Designing a minibinder against a Bacteroidota EVE domain protein

The target is an EVE domain-containing protein from Bacteroidota; the sequence may cover just one domain.

Target sequence: MNNNNRTWLAFANRKRCRHADAIHALGFISWRMGRARFAIGDVVYLFMSDERCVRFKLIVTAENCKREDQAFWEEASPNDITYKLELLEEYDGAHLSEQELCKHGFKGGRALEVPNCNNTELISYIQTIF

Its binding site is mostly loops and rich in positive charge. Target R16, R32, R35, R52 and R110 lie among F11, N13 and the acidic E75, D80 and E98, and one loop runs through K107, G108 and G109.

The binder has 90 residues and meets the site through helix 2, helix 3 and the loop between them.

Starting binder: GEEELIEAIEKLKKFGERILKNSKNFTLEELKRRVEIFLRLMDILEKIQHKENLPLGRAFDILDDQEERLEDVLRKREQEEEEKKKKKKQ

A model of the two together, with the target as the first chain:
Amino acid sequence: MNNNNRTWLAFANRKRCRHADAIHALGFISWRMGRARFAIGDVVYLFMSDERCVRFKLIVTAENCKREDQAFWEEASPNDITYKLELLEEYDGAHLSEQELCKHGFKGGRALEVPNCNNTELISYIQTIF
Amino acid sequence: GEEELIEAIEKLKKFGERILKNSKNFTLEELKRRVEIFLRLMDILEKIQHKENLPLGRAFDILDDQEERLEDVLRKREQEEEEKKKKKKQ
């Protein structure tokens, strides 16, 4: 494994996009290039705001891409450049619910930004279950 | 404590709402400053939540939604200003 790559926990905002449907149809999603500065090869676990759980393990395979998941947005999608996050694994069990994540230091959806990616206990737990 | 953090989250939510509502009334520079202030305050509140182990994740969902929308507004505004510069150079 690439020792220089980071692992992220990202918030999938269901109010704006049907991320699960996009992943199932396309095998990937287009992720905004915002405050989170992903690198190619980074792993991104996706917390689903509607289901309140982590369902997907994704990997960053490209950056500076045109958005390709527009059909799955509930609102007008942004006209932006994006990371391509490809599906590696899907977890369909009960051990990555918000309740279980909180036992390991999850503090809600905002645990998704740069400082919260240093929550080694939480990330380790998620990795163990996948 | 928890009550103080909830109040701070609500104040930041209102600040974000004002930025979104009035974004067209700001210059690009003014908009950048306000979004930067929002993001810095959000980071501070998140660090407090984490350090004090407070279960306020659902409250932070609102701020995360606002962050996404603020970033979109700022990006759209930057694109508009860049297009204006290109037209003037032609």

Every structure and outcome here is a computer prediction, not a lab measurement. Swaps are always in the binder, and each variant is built on and compared with the working design, the best so far.

We begin with N53E/D72S. Loop residue N53 hydrogen-bonds to target K107, while D72 in helix 3 forms a salt bridge with target R16 and rests against P78. For this variant, predicted affinity declines sharply. No reliable bound arrangement emerges, so new contacts cannot be read. Serine cannot supply the salt bridge, but either swap could be responsible.

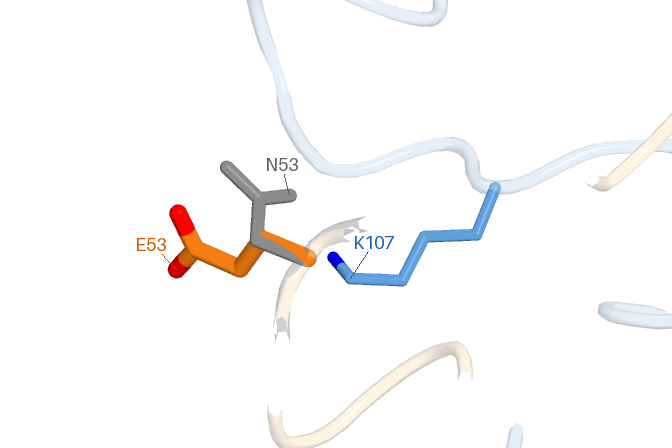
N53E near target K107, with the variant laid onto the earlier pose; old side chains are gray, new ones orange and target residues blue. Throughout, dashed lines are the polar contacts of just the one model drawn; a bond that most other predictions lack is treated as absent in the text.

E67Y/E68F changes neighboring acids in helix 3. E67 pairs with target R35 and R110; E68 pairs with target R16 and R32 and hydrogen-bonds to N13. The swaps are expected to weaken binding. The binder shifts, Y67 only grazes target R35, and F68 lies against target R16, R32, W73 and P78. Aromatic packing apparently cannot replace the lost charge pairing.

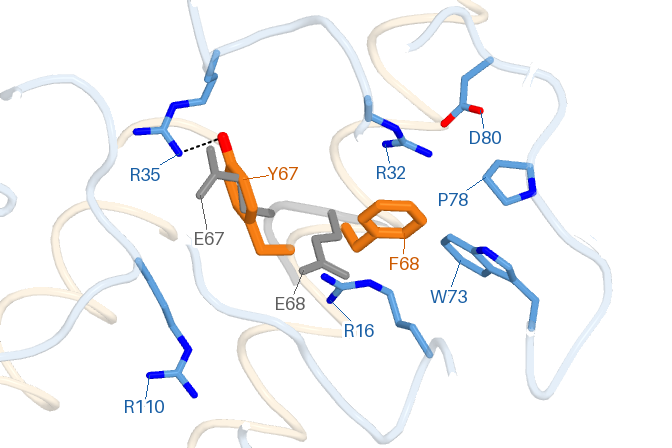
E67Y/E68F with target R16, R32, R35, W73, P78 and R110.

L56Y/E68Q alters a loop leucine that brushes target K107, along with the glutamate bridging target R16 and R32. With these swaps, the modelled binder holds the target less firmly. Y56 finds no lasting contact. Q68 keeps the hydrogen bond to target N13 but loses the salt bridges, suggesting that charge matters here beyond shape.

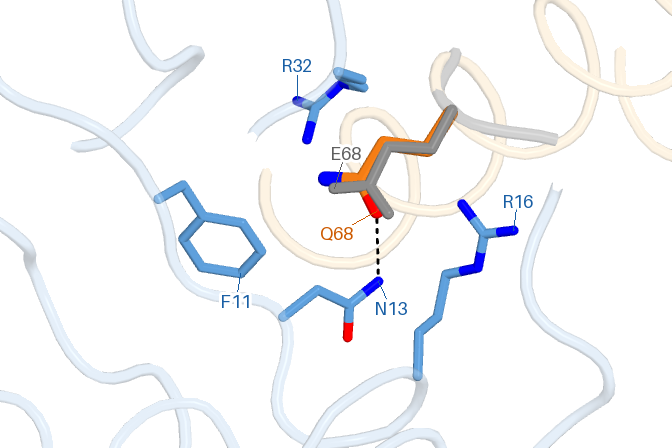
E68Q with target F11, N13, R16 and R32.

In L39F/F60W, L39 of helix 2 leans on target R35, and F60 of helix 3 has no stable partner. Per the model, binding moves upward, and this becomes the working design. F39 still meets target R35, W60 covers target G108, G109 and R110, and binder L56 gains a backbone-to-backbone hydrogen bond with target K107. Glycines leave backbone exposed for a broad ring to lie on, a plausible benefit, though the swaps are not separated.

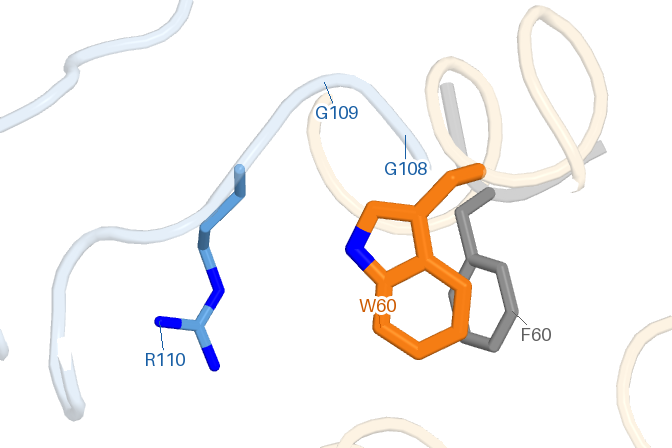
F60W with target G108, G109 and R110.

D43S/D65T replaces D43 in helix 2, now paired with target R35 and R110, and D65 in helix 3, hydrogen-bonded to target N13. Following these swaps, the binder is predicted to bind far more weakly. T65 preserves its hydrogen bond while S43 loses touch with the target, making the missing salt bridges the likelier cause.

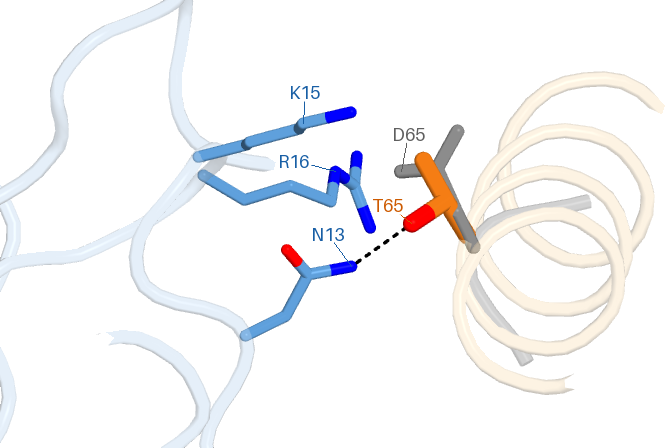
D65T with target N13, K15 and R16.

P55A/G57P moves a proline from the loop to the start of helix 3. P55 skims target C102, F106 and K107, and G57 skims target R52, E98 and K107. Computed affinity improves, and both swaps are carried forward. A55 settles against target K107 and P57 against target E98. Proline suits a helix's first turn and may steady this junction.

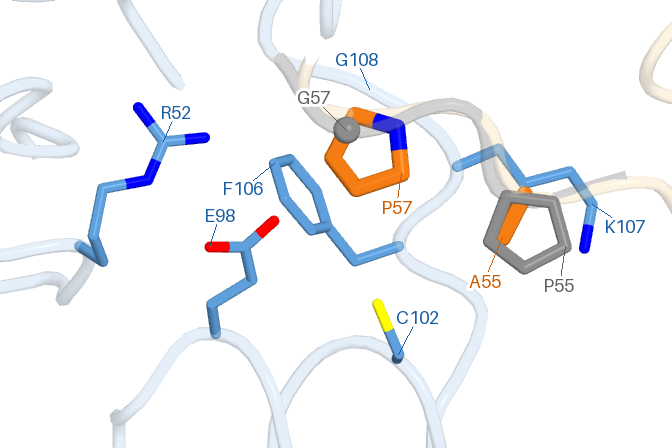
P55A/G57P with target R52, E98, C102, F106 and K107.

Next is E46Q/Q49N/H50Q/K85R. In helix 2, E46 pairs with target R110, while Q49 and H50 lie against target K107, Q49 also bonding to its backbone. K85 has no steady contact. The set is expected to improve binding, and it joins the working design. Q46 hydrogen-bonds to the side chain and backbone of target R110, and the backbones of binder Q50 and E52 bond to target K107. N49 hardly reaches the target and R85 remains free. A better hydrogen-bond fit along this target loop may explain the gain, but no single swap can claim it.

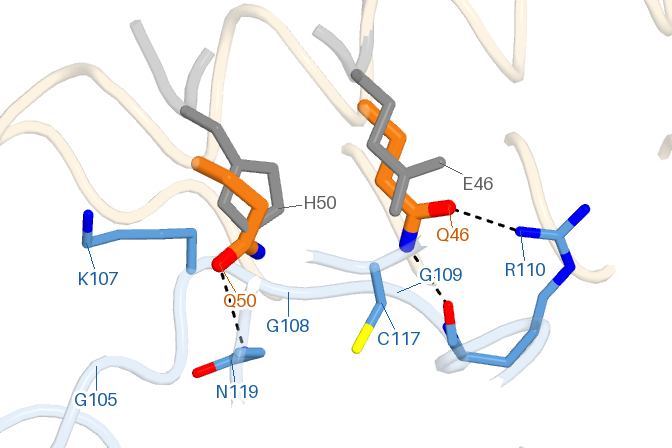
E46Q/H50Q with target K107, G108, G109 and R110.

W60H/E67K changes the ring over target G108 and G109 and the acid paired with target R35 and R110. The modelled binder holds the target much less firmly. H60 still covers the glycines. K67 finds target E113 but gives up the arginine salt bridges, and binder Q50 and E52 lose their bonds to target K107. A positive charge among arginines is probably costly, and the smaller ring may contribute.

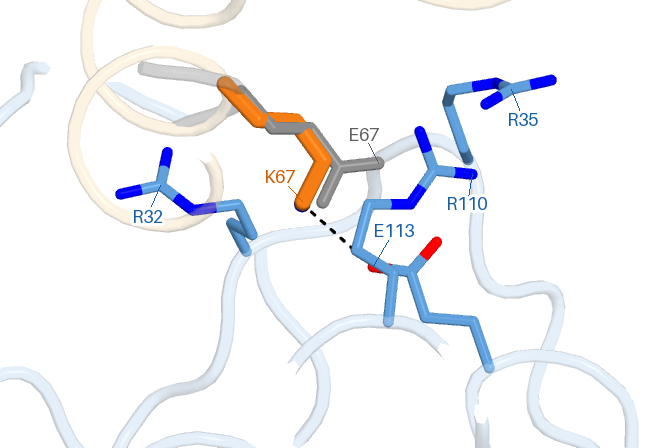
E67K with target R32, R35, R110 and E113.

In L56I/R58Q, L56 bonds through its backbone to target K107, and R58 of helix 3 lies against target R52 despite their like charges. Per the model, binding moves downward. I56 keeps the backbone bond and Q58 scarcely meets the target, while binder Q50, E52 and A55 lose their hold on target K107. Arginines can stack, so R58's packing may outweigh the repulsion; branched isoleucine could also disturb the loop.

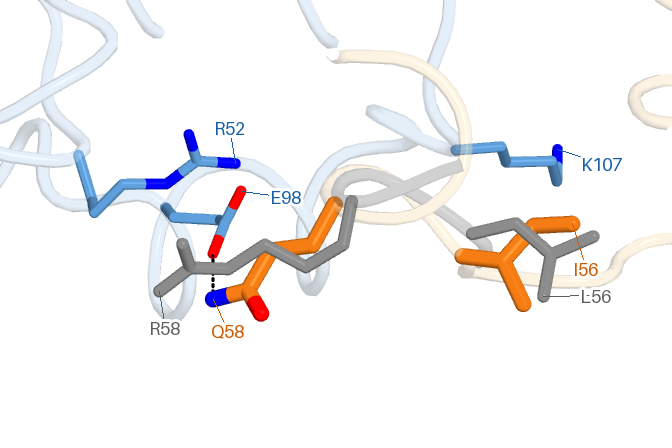
L56I/R58Q with target R52, E98 and K107.

A55V/E68D enlarges the alanine beside target K107 and shortens the glutamate serving target N13, R16 and R32. The binder is predicted to bind more weakly. V55 still touches target K107, but binder Q50 and E52 lose their bonds to it. D68 keeps only target R32, suggesting that position 68 needs reach as well as charge.

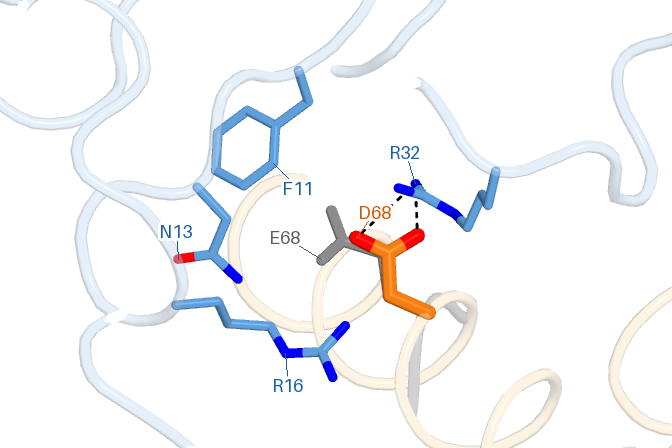
E68D with target F11, N13, R16 and R32.

F39L/N49R/R58G/R75Y spans both helices. F39 rests on target R35, N49 brushes target K107, R58 lies against target R52, and R75 against target D80. Predicted affinity declines steeply. The binder repositions: L39 meets target L112, R49 pairs with target E98 near R52, Y75 meets target R32 and G34, and G58 has no lasting contact. Binder D43 loses its bridge to target R35. The new contacts seem not to repay those lost, though blame cannot be assigned.

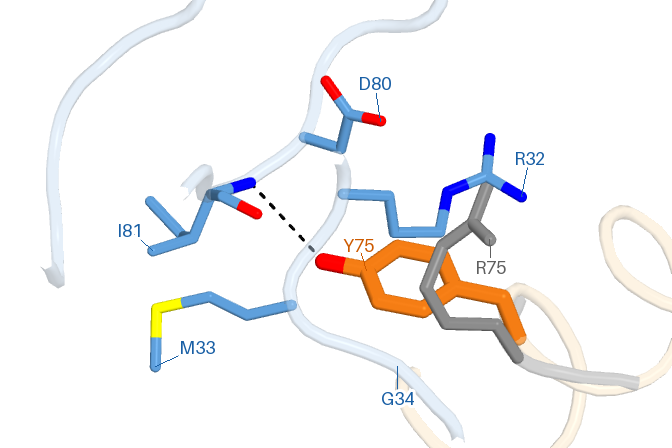
R75Y with target R32, G34 and D80, the old binder laid onto the new pose.

In L54I/Q79L, loop residue L54 grazes target K107, and Q79, far along helix 3, hydrogen-bonds to the backbone of target N79. The swaps are expected to leave binding about as it is, and the working design stays. I54 and L79 only skim those same partners, so the lost hydrogen bond appears to matter little.

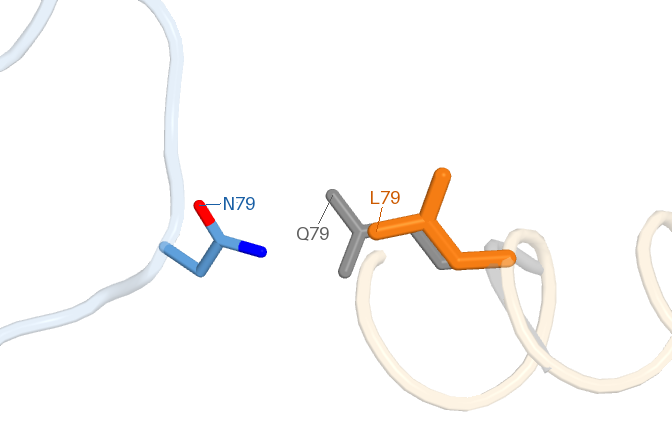
Q79L with target N79.

N49E/R58E puts acids in place of N49, at the fringe of target K107, and R58, against target R52. In the prediction, the binder holds the target less firmly. E49 lies against target K107, but binder Q50 loses its bond there, and E58 makes no stable contact. Opposite charges evidently do not guarantee a salt bridge.

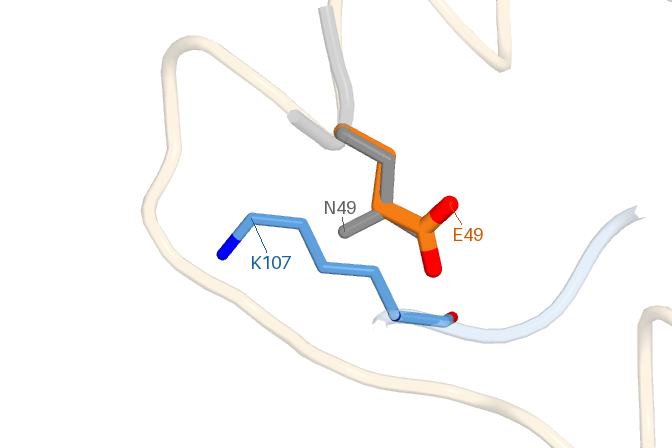
N49E with target K107.

A55K/R58Q replaces the residues resting on target K107 and R52, respectively. Modelled binding moves downward. Q58 does reach target R52 this time, but K55 has no steady partner, and binder L56 loses its backbone bond to target K107. A long, positive side chain may sit poorly beside that lysine, although R58Q could share the cost.

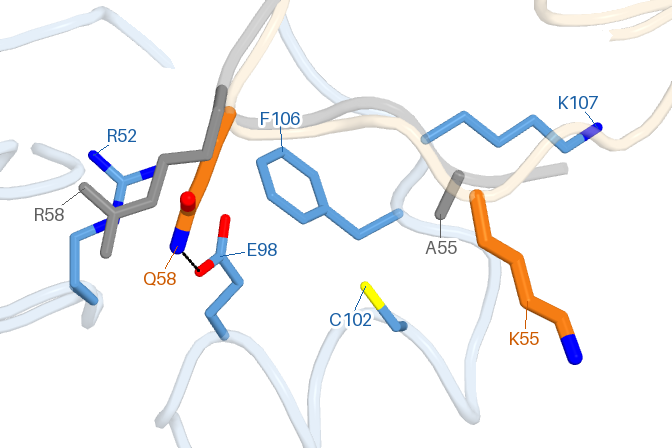
A55K/R58Q with target R52, E98, C102, F106 and K107.

E52D/Q79N shortens loop residue E52, whose backbone bonds to target K107, and Q79, which bonds to the backbone of target N79. The binder is predicted to bind about as strongly as before, and neither swap is kept. D52 retains its bond, as fits a contact made by backbone. N79 of the binder loses contact, again at little apparent cost.

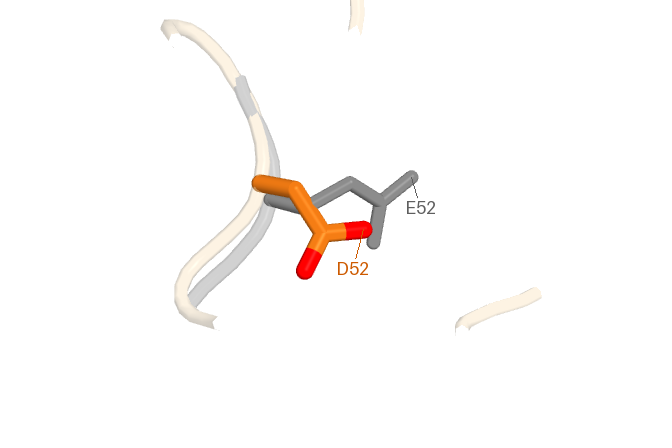
E52D, with no target residue close enough to be drawn.

E68S/D72N neutralizes both acids paired with target R16; E68 also meets target N13 and R32, and D72 target P78. Computed affinity declines. S68 hydrogen-bonds to target R16, and N72 to target R32 while staying against P78. Neutral hydrogen bonds seem a poor substitute for these salt bridges.

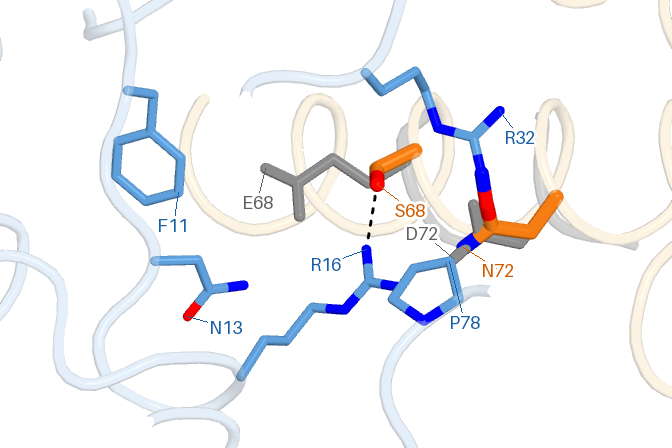
E68S/D72N with target N13, R16, R32 and P78.

The best design overall carries L39F/E46Q/Q49N/H50Q/P55A/G57P/F60W/K85R. It is predicted to bind far better than the starting binder, with a confidently modelled interface.

Final binder: GEEELIEAIEKLKKFGERILKNSKNFTLEELKRRVEIFFRLMDILQKINQKENLALPRAWDILDDQEERLEDVLRKREQEEEEKRKKKKQ

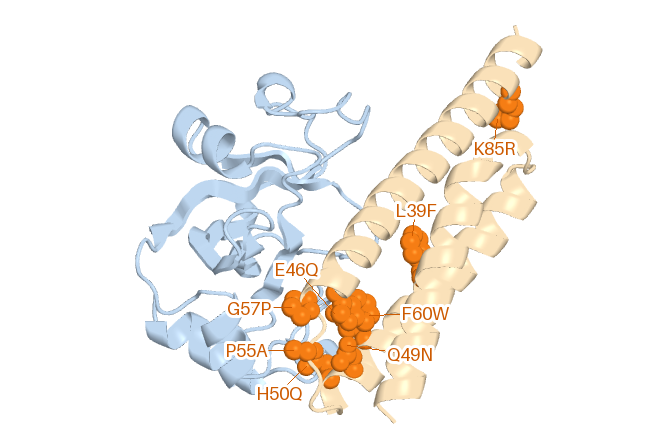
The final complex, with the target pale blue, the binder pale orange and side chains that differ from the start as orange spheres.

The predictions favor a binder that answers the target's arginines with well-placed acids: D43 and E67 for target R35 and R110, E68 for target R16 and R32, and D72 for target R16. Binder D61 and E71 also pair with target R52 and R32, though neither is varied. Along the target's K107 to R110 loop, the favored combination is a broad ring at binder position 60, glutamine at 46 and 50, alanine at 55, proline at 57 and intact backbone hydrogen bonds to target K107, with F39 nearby on target R35. Binder positions 52, 54 and 79 tolerate the swaps tried.

Because swaps always come in groups, the cautions are inferences. The predictions argue against removing or reversing the charges at binder positions 43, 67, 68 and 72, shortening E68, enlarging A55, or replacing R58 merely because it faces another arginine.